Interviewer: Which surface does the binder cover on this target, a DUF1652 domain-containing protein from Pseudomonas?

Designer: Mostly a patch of strands, with an adjoining loop and one side of a helix. Every structure and binding outcome here is a computer prediction, not a measurement.

Interviewer: The target is: MAGYGLSSLEIKALLERVFLPDLCRCISRDNDNMDLTLISAEDPSVYVRVPGISLRSLDSSRAIADLVAQVKGLLVARKEAVGLDLPRKMKK

The starting antibody Fv, numbered sequentially along each chain, is: VH: EVQLVESGGGLVQPGGSLRLSCAASGFTFSSYEIHWVRQAPGKGLEWVGAINPSLGTTNYADSVKGRFTISADTSKNTAYLQMNSLRAEDTAVYYCARLGDPTGPEYFDYWGQGTLVTVSS VL: DIQMTQSPSSLSASVGDRVTITCRASQVIDAFLAWYQQKPGKAPKLLIYAAKRLASGVPSRFSGSGSGTDFTLTISSLQPEDFATYYCQQFDSLPYTFGQGTKVEIK

Computed backbone of the complex, before any changes:
Amino acid sequence: MAGYGLSSLEIKALLERVFLPDLCRCISRDNDNMDLTLISAEDPSVYVRVPGISLRSLDSSRAIADLVAQVKGLLVARKEAVGLDLPRKMKK
Amino acid sequence: EVQLVESGGGLVQPGGSLRLSCAASGFTFSSYEIHWVRQAPGKGLEWVGAINPSLGTTNYADSVKGRFTISADTSKNTAYLQMNSLRAEDTAVYYCARLGDPTGPEYFDYWGQGTLVTVSS
Amino acid sequence: DIQMTQSPSSLSASVGDRVTITCRASQVIDAFLAWYQQKPGKAPKLLIYAAKRLASGVPSRFSGSGSGTDFTLTISSLQPEDFATYYCQQFDSLPYTFGQGTKVEIK
């Protein structure tokens, strides 16, 4: 469907749903900026952050989809970095 | 090698002003937040404020809002703490610390050695 | 502001002892917590981040656990170099507050 306007509540609600089962915390610093944290559902000590997202820049469904892809990519990379540092048997 | 070096501490009278510097090297300065943490003699750690050099955003503890200003000069890889209207309770060792990881979990992985500020009448 | 309460404020222990320090947040902070060690005249040193992840170069006798509001730092077998003051710090929301510290002393 067409992208959102500048309603911050609608954008936050969409982002929180789209990342499930991973937990998205979206916190506004002011009327136009938000900080996003994406926490792995599998391990809450594995998470990524994107500070200073301009809500005005999220003015289309493509812009929102691009942000979602970026943040998901960050979490995948973080999971790989953490897994590369620890043997699987030691995680038990 | 990541390094943070504070300077500019000293003795100052109440109501006075002082500017601290935090010179950074060994990392991409604009990619990391710089935080100021202070410790009064014999006391615990107190977060003072922070700057994100790339976004230009600053944040302050309530105890220093309106009196302290944090800035950064990315061309010099240096953060500054401008302290005005100093009070005796501002007496402390002031540390700067780097917030790592810029896209991952928060922690202060590198700290400077600290610089002492004494506010005494 | 989120208050971080450490327990105990101080403790005496012998080399080889298992030491447990707790930190309680006044509200849920997920796993957004770090532990630091500080020796007199020195800057704090990072031990644990994200509640349970060991920082680079930190001995495996240090471990962290907890999520939500209650967190624990454990030293499995205390060594002479571990006599120091330990701080927790929350990173859930600004201001990023510290616990009041726990001093670990020789018995």
């Amino acid at each position: 469907m067409a992208g959102y306007g500048l309603s911050s509540l609608e954008i936050k609600a969409l982002l929180e749903r789209v990342f499930l089962p991973d937990l998205c915390r979206c916190i506004s610093r002011d009327n136009d900026n938000m900080d996003l944290t994406l926490i792995s559902a599998e391990d809450p000590s594995v998470y990524v952050r994107v500070p200073g997202i301009s809500l005005r820049s999220l003015d289309s469904s493509r812009a929102i989809a691009d942000l979602v892809a970026q943040v998901k990519g960050l979490l995948v990379a973080r999971k790989e970095a953490v897994g590369l540092d620890l043997p699987r048997k030691m995680k038990k | 090698e990541v390094q943070l070096v504070e300077s500019g501490g000293g003795l100052v009278q109440p109501g006075g002003s002082l500017r601290l510097s935090c010179a950074a090297s060994g990392f991409t300065f604009s990619s990391y937040e710089i935080h100021w943490v202070r410790q009064a003699p014999g006391k615990g750690l107190e977060w003072v404020g922070a700057i994100n050099p790339s976004l230009g955003t600053t944040n302050y503890a309530d105890s220093v809002k309106g009196r302290f200003t944090i800035s950064a000069d990315t061309s010099k890889n240096t953060a500054y703490l401008q302290m005005n209207s100093l009070r005796a309770e501002d007496t402390a060792v002031y540390y700067c610390a780097r917030l790592g990881d810029p896209t991952g979990p928060e922690y202060f992985d590198y700290w400077g050695q600290g610089t002492l500020v004494t506010v005494s009448s | 502001d989120i208050q971080m309460t450490q327990s105990p404020s101080s403790l005496s222990a012998s080399v080889g002892d298992r030491v447990t320090i707790t930190c309680r947040a006044s509200q849920v902070i997920d796993a957004f917590l770090a532990w630091y060690q500080q020796k007199p005249g020195k800057a704090p040193k990072l031990l644990i981040y994200a509640a349970k992840r060991l920082a680079s170069g930190v001995p495996s006798r240090f471990s962290g656990s907890g999520s939500g509001t209650d967190f624990t730092l454990t030293i499995s077998s205390l060594q002479p170099e571990d006599f120091a003051t330990y701080y927790c710090q929350q990173f859930d929301s600004l201001p990023y507050t510290f616990g009041q510290g726990t001093k670990v002393e020789i018995k």

How does a candidate with VH L55S and VL A50Q fare?

Designer: Predicted affinity falls sharply, and no reliable pose emerges. In the incumbent, our best design so far, VH L55 has no stable contact, while VL A50 sits against target S45. Glutamine may crowd that loop, but neither substitution is isolated.

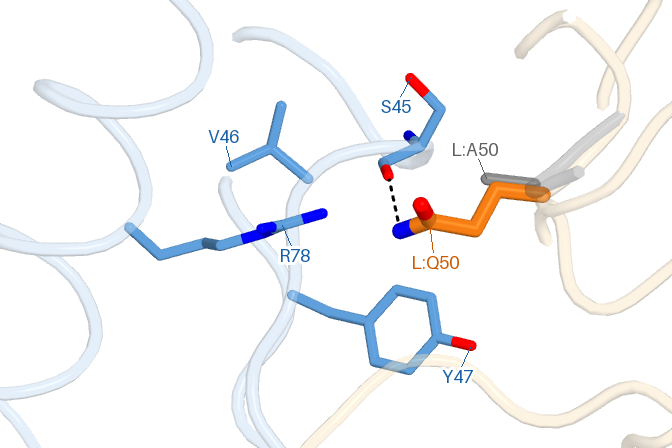
VL A50Q near target S45, V46, Y47 and R78, with the old side chain gray, the new orange and the target blue. Throughout, dashed lines are the polar contacts of just the one model drawn; some don't hold up in repeat predictions, and the text doesn't count them.

Interviewer: What about VH T103V, in CDR-H3?

Designer: It is predicted to bind worse. The backbone hydrogen bond with target R49 survives, but contact with target L74 disappears, although valine is similar in size and more hydrophobic.

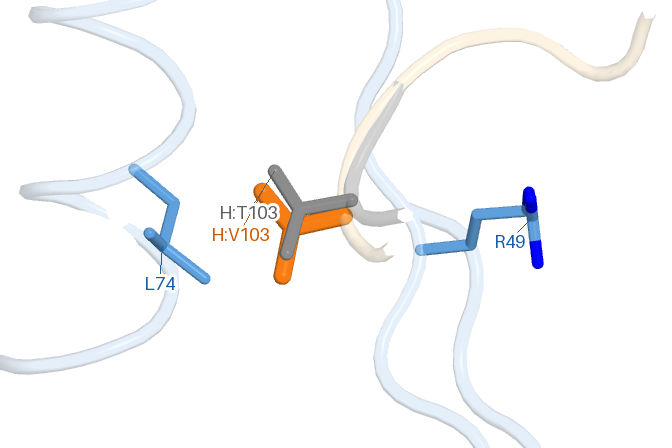
VH T103V beside target R49 and L74.

Interviewer: And VL F32D, in CDR-L1?

Designer: Computed binding drops steeply, with no dependable pose. Phenylalanine rests on target R25, I39 and Y47, and a short, charged side chain probably cannot cover that largely nonpolar patch.

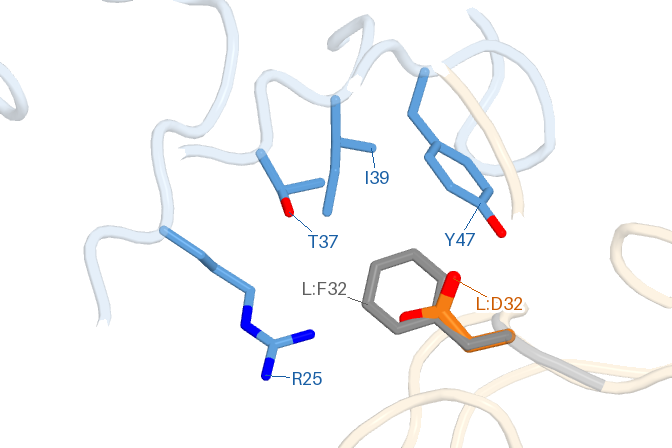
VL F32D overlaid on the incumbent's pose, with target R25, T37, I39 and Y47.

Interviewer: What does VL Y49Q do in the framework?

Designer: It underperforms badly in silico. Tyrosine only grazes target R78, and glutamine makes no lasting contact. So small a loss hardly explains the result.

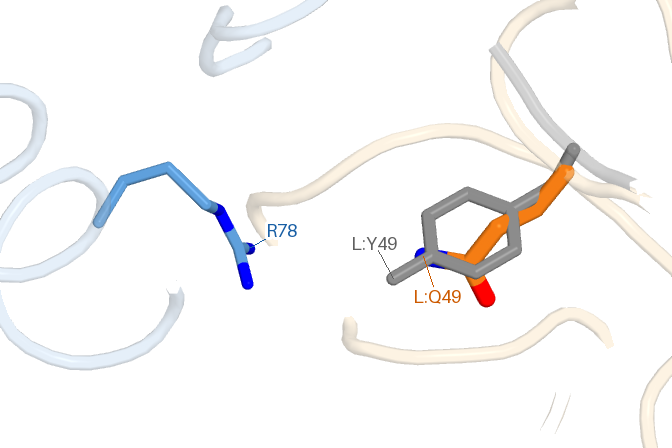
VL Y49Q near target R78.

Interviewer: Suppose VH P105Q comes with VL F32Y?

Designer: The pair is predicted to bind far worse, and its placement is uncertain. Proline lies against target Y47 and R78 and likely stiffens CDR-H3, while tyrosine adds a hydroxyl near target I39. Either change could be responsible.

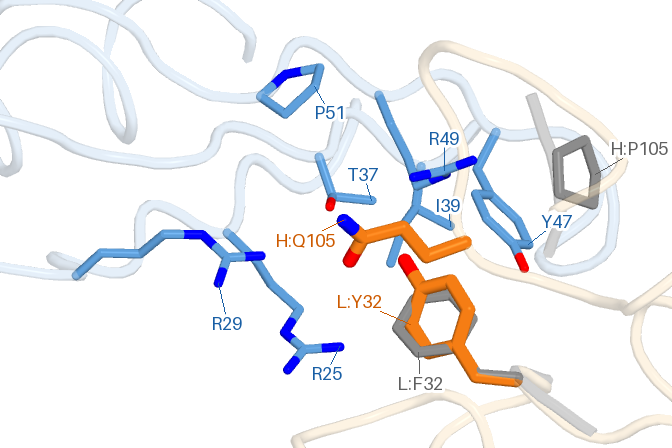
VL F32Y and VH P105Q overlaid on the incumbent's pose, with target R25, I39, Y47 and R49.

Interviewer: How about VH G104Y?

Designer: Predicted affinity plunges, leaving no trustworthy pose. Glycine's backbone hydrogen-bonds to target R49, and this close approach may leave no room for a ring.

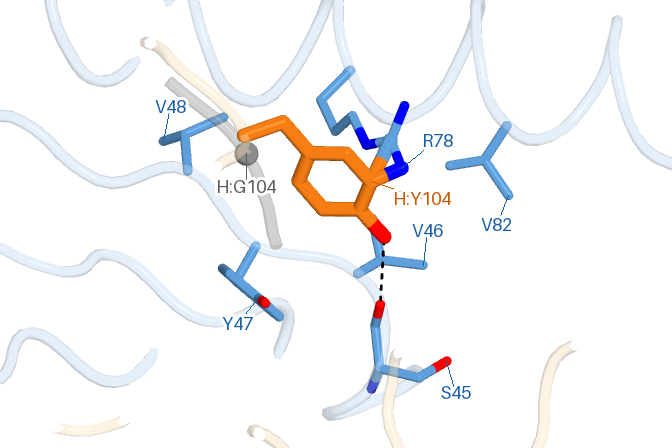
VH G104Y near target Y47, V48, R78 and V82.

Interviewer: And VL L94W, in CDR-L3?

Designer: Computed binding goes up, making this the incumbent. Neither leucine nor tryptophan touches the target consistently here, so the contacts leave the gain unexplained.

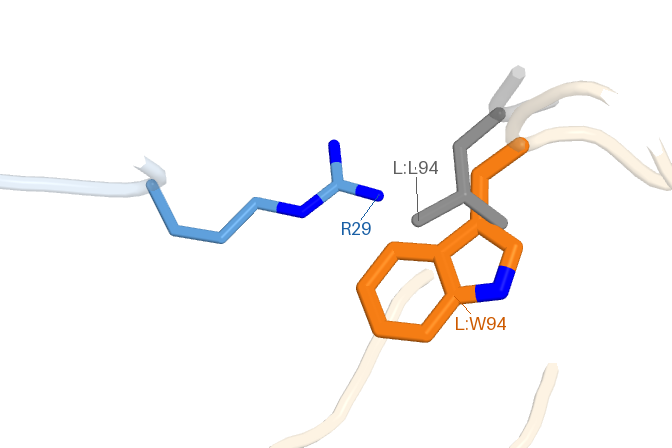
VL L94W near target R29.

Interviewer: What happens with VL F32M?

Designer: It outperforms the incumbent in silico and replaces it. Phenylalanine now contacts target T37, I39 and Y47, whereas methionine trades T37 for R25. A flexible hydrophobic chain may fit better. Elsewhere, VH L55 reaches target P51, VL D30 meets target I39, and VL D92 gains a backbone hydrogen bond to target R25, though VL Y49 loses a hydrogen bond to target R78.

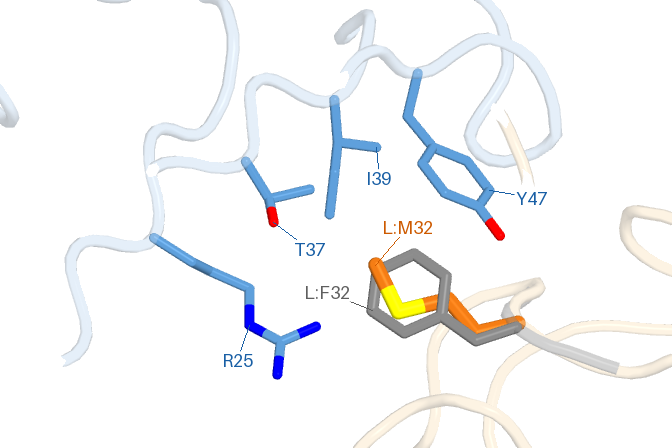
VL F32M with target R25, T37, I39 and Y47.

Interviewer: What of VH D101E?

Designer: Predicted affinity is essentially unchanged, so aspartate stays. Both acids hydrogen-bond to target R49 through the backbone. Glutamate adds a salt bridge to target R78, which this incumbent lacks, with no evident benefit.

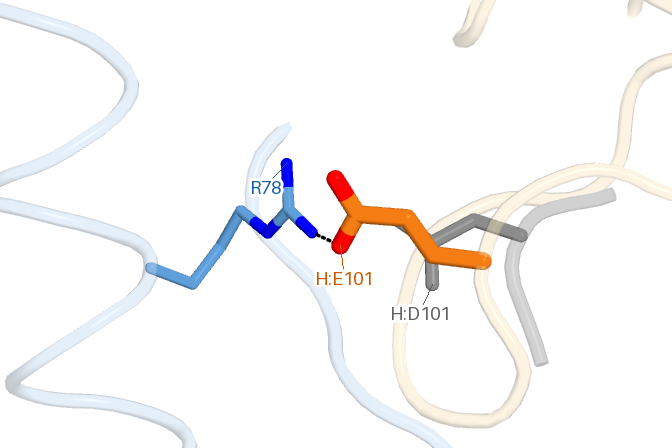
VH D101E beside target R78.

Interviewer: And VH E106Q?

Designer: Computed binding goes down. Glutamine still hydrogen-bonds to target Y47 and R49, but cannot form glutamate's salt bridge with R49. That arginine also exchanges its bonds to the VH D101 and G104 backbones for VL F91 and Y96. The charge probably holds it in place.

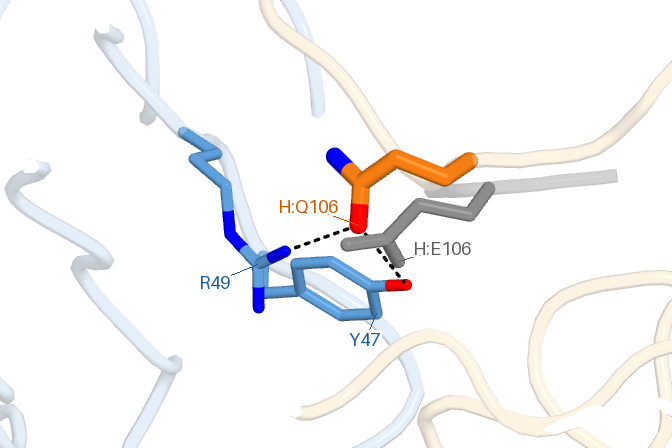
VH E106Q with target Y47 and R49.

Interviewer: How does VH L99Q do alongside VH E106W?

Designer: This candidate is predicted to bind much worse. Position 99 loses a faint contact with target R49. Tryptophan lies against that arginine, but the salt bridge and the hydrogen bond to target Y47 vanish, as do the VH D101 and G104 bonds to R49. That fits a need for the acid, though L99Q may contribute.

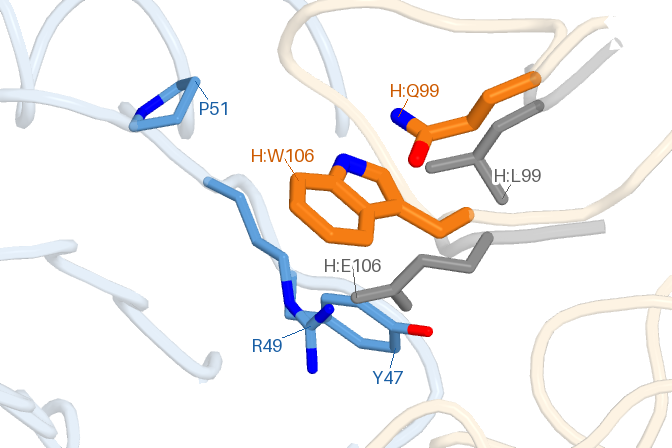
VH E106W and L99Q with target Y47, R49 and P51.

Interviewer: What about VH T57R with VL D30Y?

Designer: Predicted affinity rises, and both are carried forward. Where threonine had no regular contact, arginine forms a salt bridge with target D35, albeit near the like-charged target R29. Tyrosine gives up aspartate's salt bridge to target R25 but covers L23, R25 and I39, while VL M32 loses touch with R25. Either substitution could supply the gain.

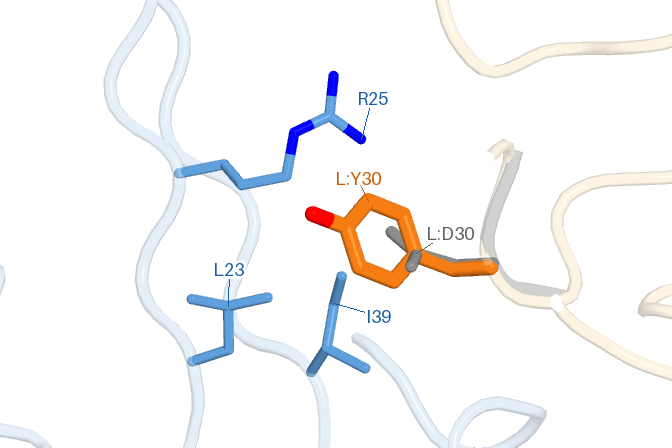
VL D30Y with target L23, R25 and I39.

Interviewer: And VH P102T with VH G104A?

Designer: Together they underperform in silico, and the pose moves. Threonine, like proline, just brushes target R49 and P51. Alanine loses glycine's bond to R49, VH D101 releases target R49 and R78, and VH E106 loses a hydrogen bond to target Y47. Even a methyl may crowd position 104, but losing proline could also reshape the loop.

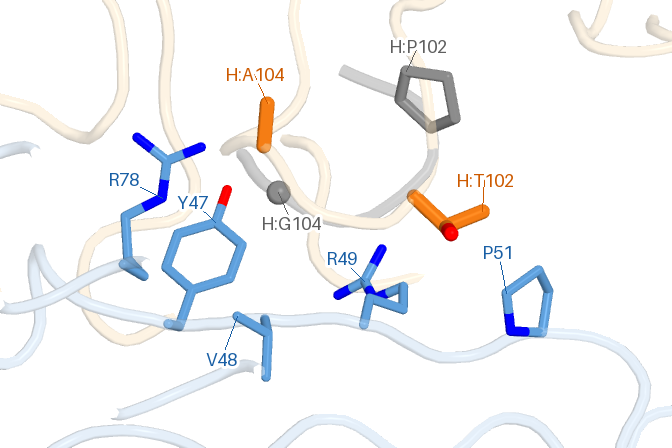
VH G104A and P102T with target Y47, R49, P51 and R78.

Interviewer: What does VH G100Y bring?

Designer: Computed binding declines. Glycine skims target R49, whereas tyrosine reaches target R88 and K89, hydrogen-bonding to the latter's backbone. But VH D101 and G104 lose target R49, and VH T103 leaves target L74. The new contacts seem to come at the expense of central ones.

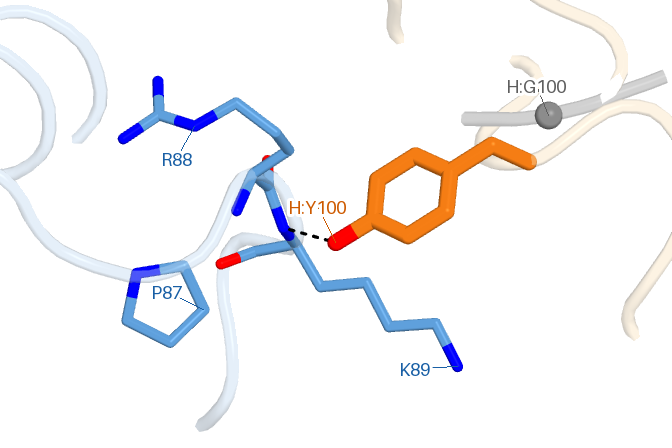
VH G100Y with target P87, R88 and K89.

Interviewer: And VH P105G?

Designer: It is predicted to bind worse. Proline presses against target Y47, while glycine scarcely reaches it. The VH D101 and G104 bonds to target R49 go, as does a VH E106 bond to Y47, suggesting that proline braces the loop.

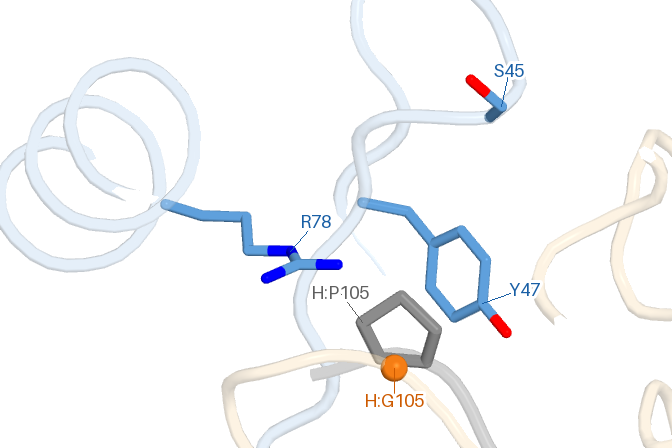
VH P105G with target S45, Y47 and R78.

Interviewer: Which design is best overall?

Designer: The one carrying VH T57R and VL D30Y, F32M and L94W. It is predicted to bind far better than the start, with a confidently modelled interface in which VL W94 now rests on target R29.

Its sequences are: VH: EVQLVESGGGLVQPGGSLRLSCAASGFTFSSYEIHWVRQAPGKGLEWVGAINPSLGRTNYADSVKGRFTISADTSKNTAYLQMNSLRAEDTAVYYCARLGDPTGPEYFDYWGQGTLVTVSS VL: DIQMTQSPSSLSASVGDRVTITCRASQVIYAMLAWYQQKPGKAPKLLIYAAKRLASGVPSRFSGSGSGTDFTLTISSLQPEDFATYYCQQFDSWPYTFGQGTKVEIK

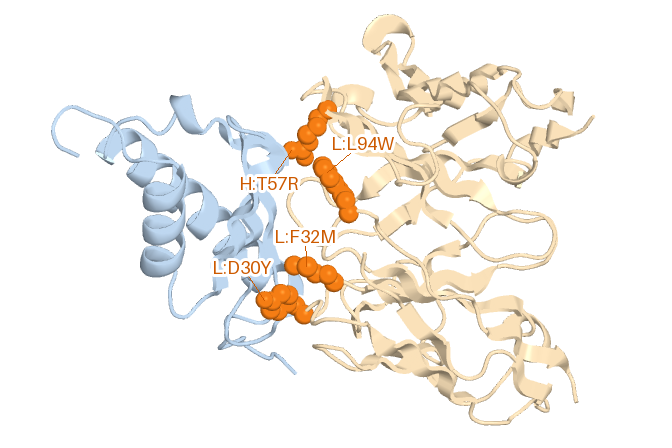
The final complex, with the target pale blue, the binder pale orange and side chains changed from the start as orange spheres.

Interviewer: So what does this target want?

Designer: The predictions favor a CDR-H3 fitted around target R49, Y47, L74 and R78. In VH, that means either acid at 101, threonine at 103, glycine at 104, proline at 105 and glutamate at 106.

In VL, they favor methionine at 32 over target I39 and Y47, tryptophan at 94 and tyrosine at 49. VL Y30 and VH R57 are supported only as a pair. VL K52 and R53 pair with target D43, and VL D92 with target R25, though these go untested.

The predictions disfavor an acid at VL 32, bulk at VH 100 or 104, neutralizing VH 106, and new contacts that cost CDR-H3 its hold on target R49.